Mutating a minibinder against THEM4

The target is a bacterial acyl-coenzyme A thioesterase, THEM4.

Target sequence: MTVPEEHELTFPDIGCFGCSLTRPDGLRIRFRRRGDLVVSEHAIPGAYHGPPGIAHGGIVATLFDEISCAAAAWVFQSFVITGELMVRYLRPVPVETLLYWEARVTSNAHEQYLVIEATVEHNGEQLARSTSKIFRRGPAVLAP

Starting binder sequence: NPEEELRLMMYAIQYQMVVHFGKQPGLKNDEEIMKKMSKKDRKEFKKVRRMARIYERRKRARQ

Every structure and effect described here is a computer prediction, and none has been confirmed by experiment.

The first mutant is I13L, in the binder's first helix, where isoleucine rests against target I14 and F79. It seems from the prediction that it binds more strongly than the starting design, so it becomes the template for further mutations. Leucine keeps the same partners, and binder H20 gains a hydrogen bond to the backbone of target F11. Leucine suits helices better than isoleucine does, which may help this stretch settle against the target.

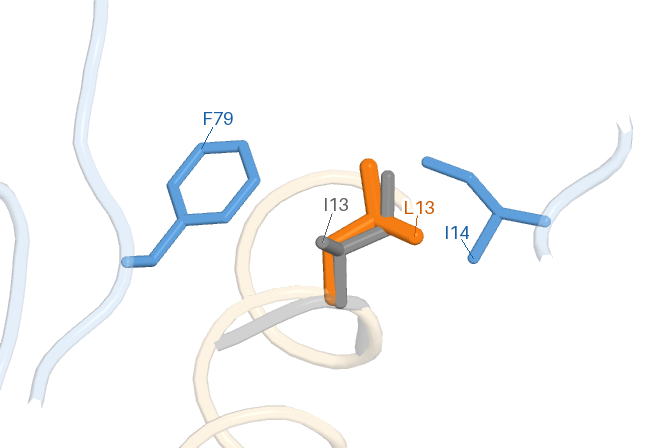
I13L beside target I14 and F79, with the old side chain gray, the new one orange and target residues blue. In every panel, a dashed line is a polar contact in that particular model; some don't hold up in repeat predictions, and the text doesn't count them.

L13A+V18I changes two residues in that helix. Binder L13 touches target I14 and F79, while V18 touches target P139 and V141. Predicted affinity probably sinks below the template's. Alanine no longer reaches target I14, and binder Q14 loses target R137 and G138, although I18 adds target A140. Lost hydrophobic contact at position 13 is a plausible cause, but either mutation could be responsible.

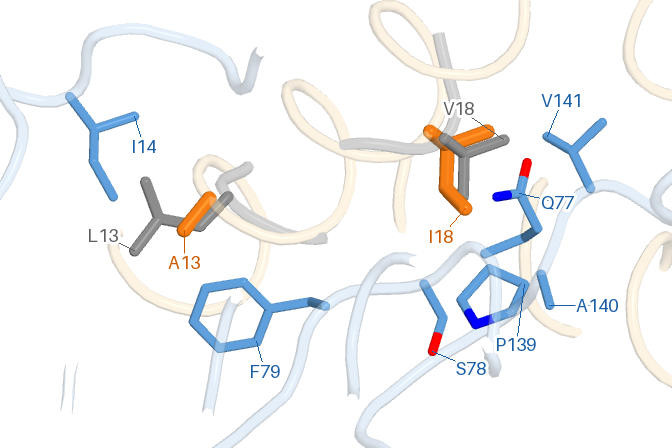
L13A+V18I with target I14, F79 and P139 to V141.

E44Y+V48F sits in the third helix, where binder E44 lies against target G138 and P139, and V48 also meets P139. The mutant is predicted to be far less able to bind than the template. No reliable pose emerges, so there are no new contacts to inspect. Two aromatic rings may be too bulky for a helix lying so close to the target loop.

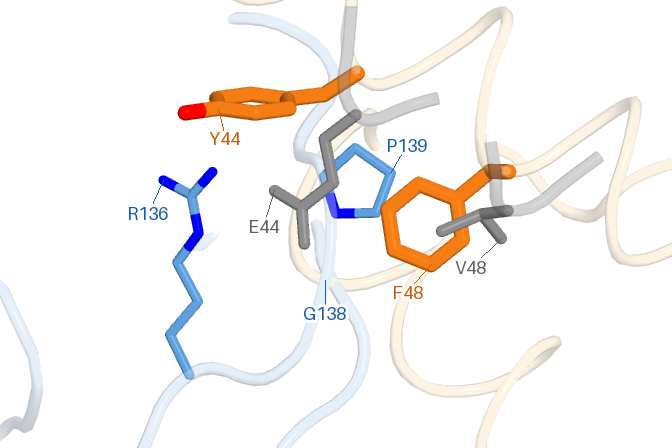
E44Y+V48F laid onto the template's pose, near target R136, G138 and P139.

Q14M replaces a first-helix glutamine that touches target F79, R137 and G138. Relative to the template, it makes for a poorer binder in the model. Methionine keeps F79 and G138 but loses R137, and the hydrogen bond from binder H20 to target F11 disappears. Glutamine's polar tip may suit the edge of this arginine-bearing loop better than a hydrophobic one.

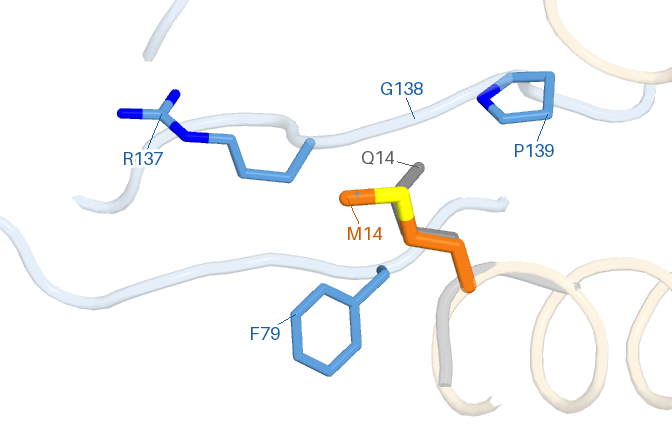
Q14M beside target F79, R137, G138 and P139.

F21L+K36Y spans the first two helices. Binder F21 contacts target F11, A73, W74, Q77 and S78, while K36 only grazes target V141 and L142. This mutant seems to bind more strongly in the prediction, and both mutations enter the template. L21 touches just Q77 and S78, and Y36 makes a backbone-to-backbone hydrogen bond with L142, as lysine did in the starting design. Binder V18 also gains target A140, and binder P25 gains target P144. The pair may seat the target's C-terminal tail better, though I can't divide the credit.

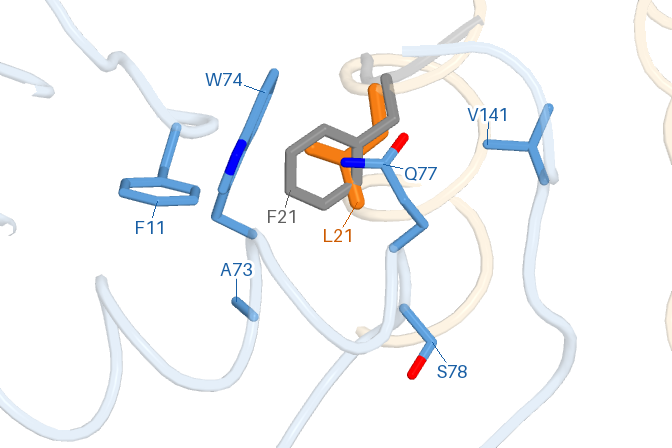
F21L with target F11, A73, W74, Q77, S78 and V141.

M37V+S38K alters the loop after the second helix. Binder M37 lies against target A140 and V141, and S38 has no consistent partner. Computed affinity probably falls below the template's. Valine scarcely reaches A140, and binder V18 loses that residue too. K38 touches target L142 but brings a positive charge close to target R136. Reduced packing, charge repulsion or both could explain the drop.

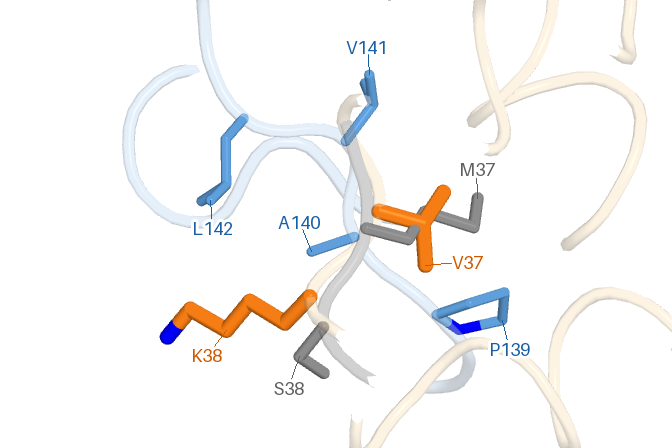
M37V+S38K beside target P139, A140, V141 and L142.

E44R reverses the charge of the binder glutamate that rests on target G138 and P139. It is expected to leave the binder far less able to bind than the template. The model finds no dependable arrangement for the complex. Target R136 and R137 belong to the same stretch, so another arginine may be repelled, although its greater length could also be the trouble.

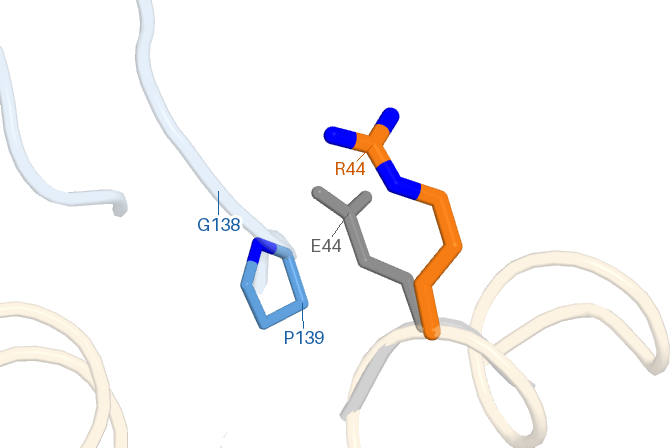
E44R laid onto the template's pose, next to target G138 and P139.

D41T changes a third-helix aspartate that forms a salt bridge with target R136 and touches target P139. Relative to the template, the predicted result is a much poorer binder. Threonine keeps P139 and hydrogen bonds to the backbone of target A140, but the salt bridge is gone. Contacts shift elsewhere too, with binder I33 losing target V141 and binder L21 gaining target F11 and A73. Since this is a single mutation, it is good evidence that the charge pair matters.

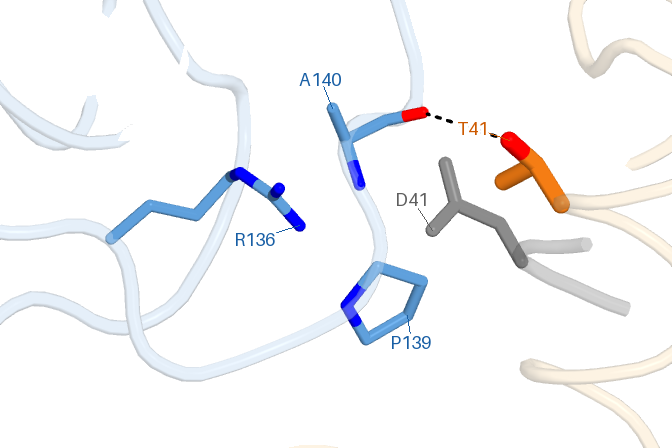
D41T with target R136, P139 and A140.

D41I+F45K replaces the same salt-bridging aspartate along with binder F45, a helical turn away, which rests on target P139. Going by the prediction, it seems to bind far less strongly than the template. No convincing pose is found. Isoleucine cannot pair with target R136, and lysine trades a ring that suits proline for a positive charge. Losing D41 is already costly alone, so the share due to F45K is unknown.

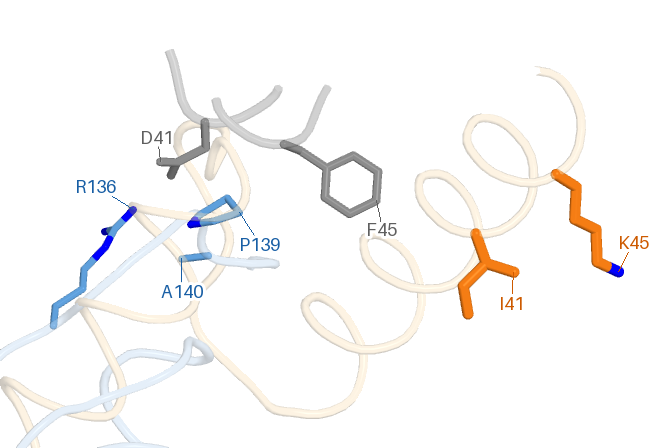
D41I+F45K laid onto the template's pose, near target R136, P139 and A140.

L21V shortens the first-helix leucine that touches target Q77 and S78. Modelled affinity probably slips below the template's. Valine keeps Q77 but exchanges S78 for target V141, while binder V18 loses target A140 and V141, and binder M37 loses A140. A shorter side chain that branches close to the backbone may fill this site less well and disturb the neighboring tail.

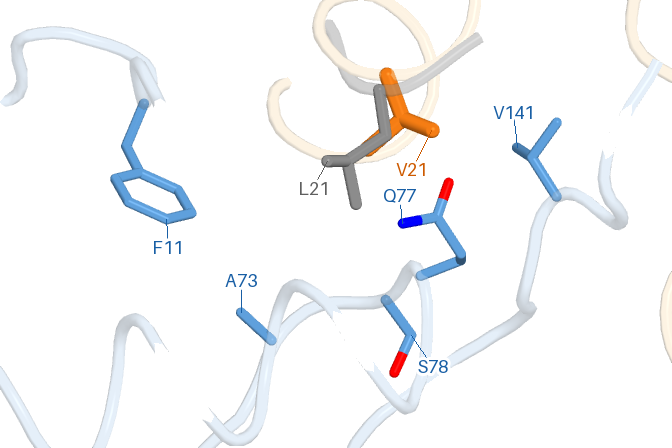
L21V among target F11, A73, Q77, S78 and V141.

M10L+Q16D also falls in the first helix, where binder M10 contacts target F79 and I81, and binder Q16 contacts target P12. The mutant is predicted to be much less able to bind than the template. L10 has no stable contact, D16 only brushes P12, and binder V18 and M37 lose contacts with the target's tail. Both replacements are shorter, so lost reach is a reasonable guess, but neither is tested alone.

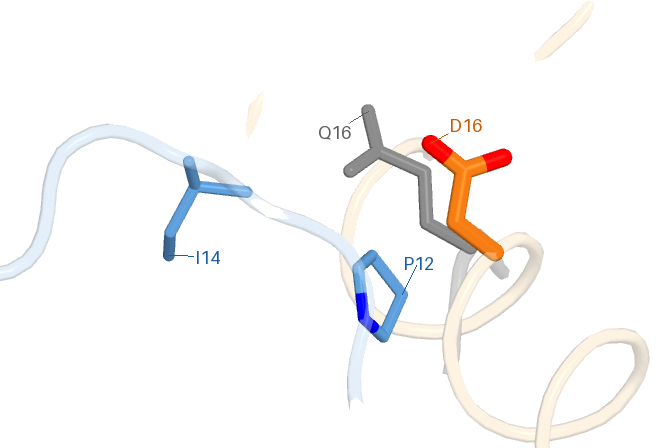
Q16D beside target P12 and I14.

Y36M replaces the second-helix tyrosine whose backbone hydrogen bonds to target L142. Relative to the template, it gives a poorer predicted binder. Methionine keeps that bond and even adds packing against L142, so the local contacts don't explain the result. However, binder V18 loses target A140 and binder P25 loses target P144, the same contacts that arrived with F21L+K36Y. The ring may help position the tail indirectly.

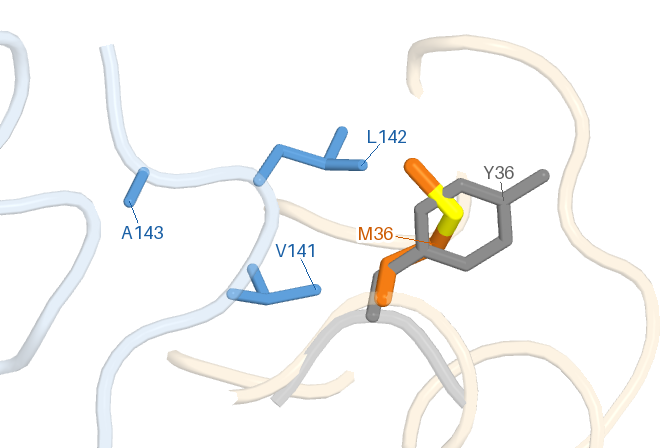
Y36M with target V141, L142 and A143.

L27K changes a residue in the loop after the first helix, where leucine makes only glancing contact with target V141. It seems to bind less strongly than the template in the model. Lysine finds no lasting partner on the target. So little contact changes that the cause is unclear, though leucine may support the binder's own loop.

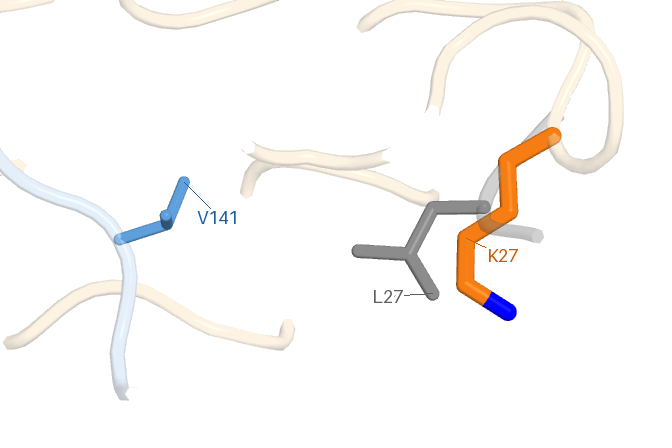
L27K near target V141.

P25R+S38T changes a proline at the end of the first helix, which touches target P144, and a loop serine with no regular target contact. Predicted affinity probably rises above the template's, and both mutations are carried forward. R25 reaches target M1, V3, W74 and Q77 and hydrogen bonds to Q77, while T38 just skims target L142. Binder L21 gains target F11 and A73, and binder Q24 gains target L9, though binder V18 and I33 lose target V141, and binder M17 loses target S78. Arginine's long stem and polar tip look like the main benefit, but no mutant separates it from S38T.

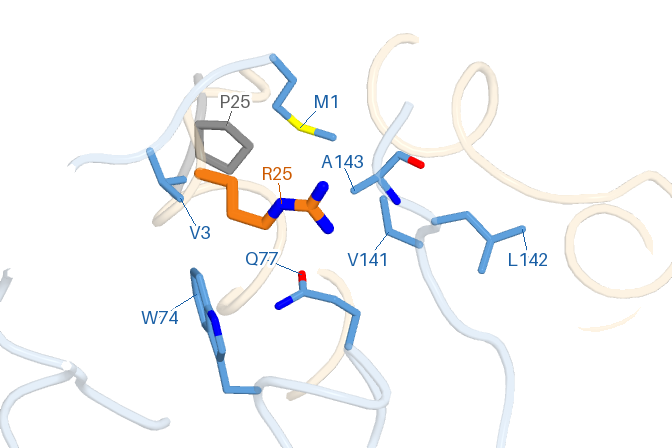
P25R with target M1, V3, W74, Q77 and V141 to A143.

G22A adds a methyl group in the first helix, at a glycine that hardly touches target Q77. It is expected to leave the binder better able to bind, and it joins the template. Alanine makes only faint contact with Q77 and target V141, too little to explain the gain. More likely it steadies the helix carrying binder L21 and R25, since alanine favors helices much more than glycine does.

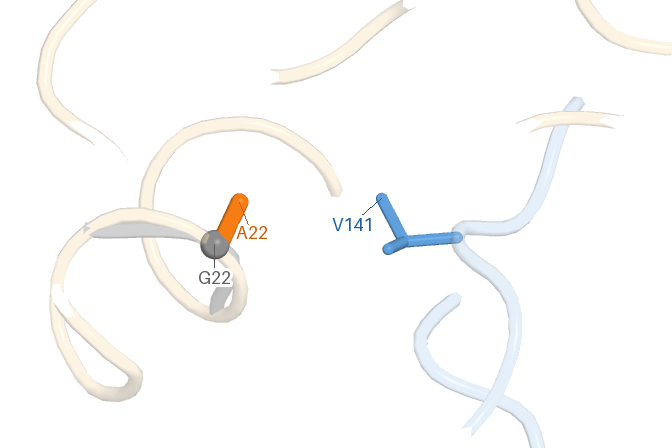
G22A near target V141.

Q14N+L21F changes two first-helix residues. Binder Q14 touches target F79, R137 and G138, and L21 touches target F11, A73, Q77 and S78. Relative to the template, this makes a far poorer binder by prediction. N14 keeps F79 and hydrogen bonds to the R137 backbone but loses G138, while F21 trades S78 for target W74. Binder L13 also loses target F79, and binder R25 loses target M1. A shorter amide and a bulkier ring may together shift the helix, and their separate effects are unknown.

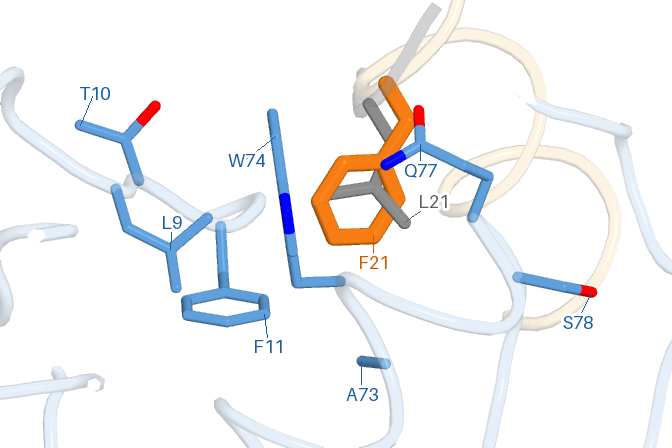
L21F among target L9, T10, F11, A73, W74, Q77 and S78.

The best design overall is the template carrying I13L+F21L+G22A+P25R+K36Y+S38T. Its interface is modelled with confidence, and it is predicted to bind far better than the starting design.

Final binder sequence: NPEEELRLMMYALQYQMVVHLAKQRGLKNDEEIMKYMTKKDRKEFKKVRRMARIYERRKRARQ

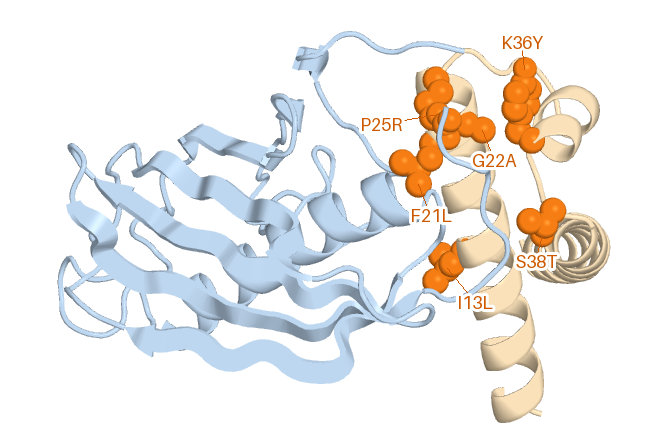
The whole final complex, with the target pale blue, the binder pale orange and side chains that differ from the start as orange spheres.

For this target, the predictions favor a first helix that lays hydrophobic side chains across target F11, P12, I14 and F79, using binder M10, L13 and M17. They favor leucine at binder position 21, over valine and perhaps phenylalanine, and a helix-supporting alanine at 22. Polar groups complete this face, with binder Q14 beside target R137, binder H20 and Q24 hydrogen bonding to target T10, and binder R25 reaching target Q77.

Along the target's tail, they favor an acid at binder position 41 to pair with target R136, with binder E44, F45 and V48 around target P139. Binder V18 and M37 supply hydrophobic cover for target A140, and tyrosine is preferred to methionine at binder position 36, whose backbone bonds to target L142.

The clearest things to avoid are losing binder D41 and putting arginine at position 44. Paired mutations also caution, less directly, against other positive charges near target R136, extra bulk at binder positions 44 and 48, and shorter side chains at binder positions 10, 13, 14, 16 and 37.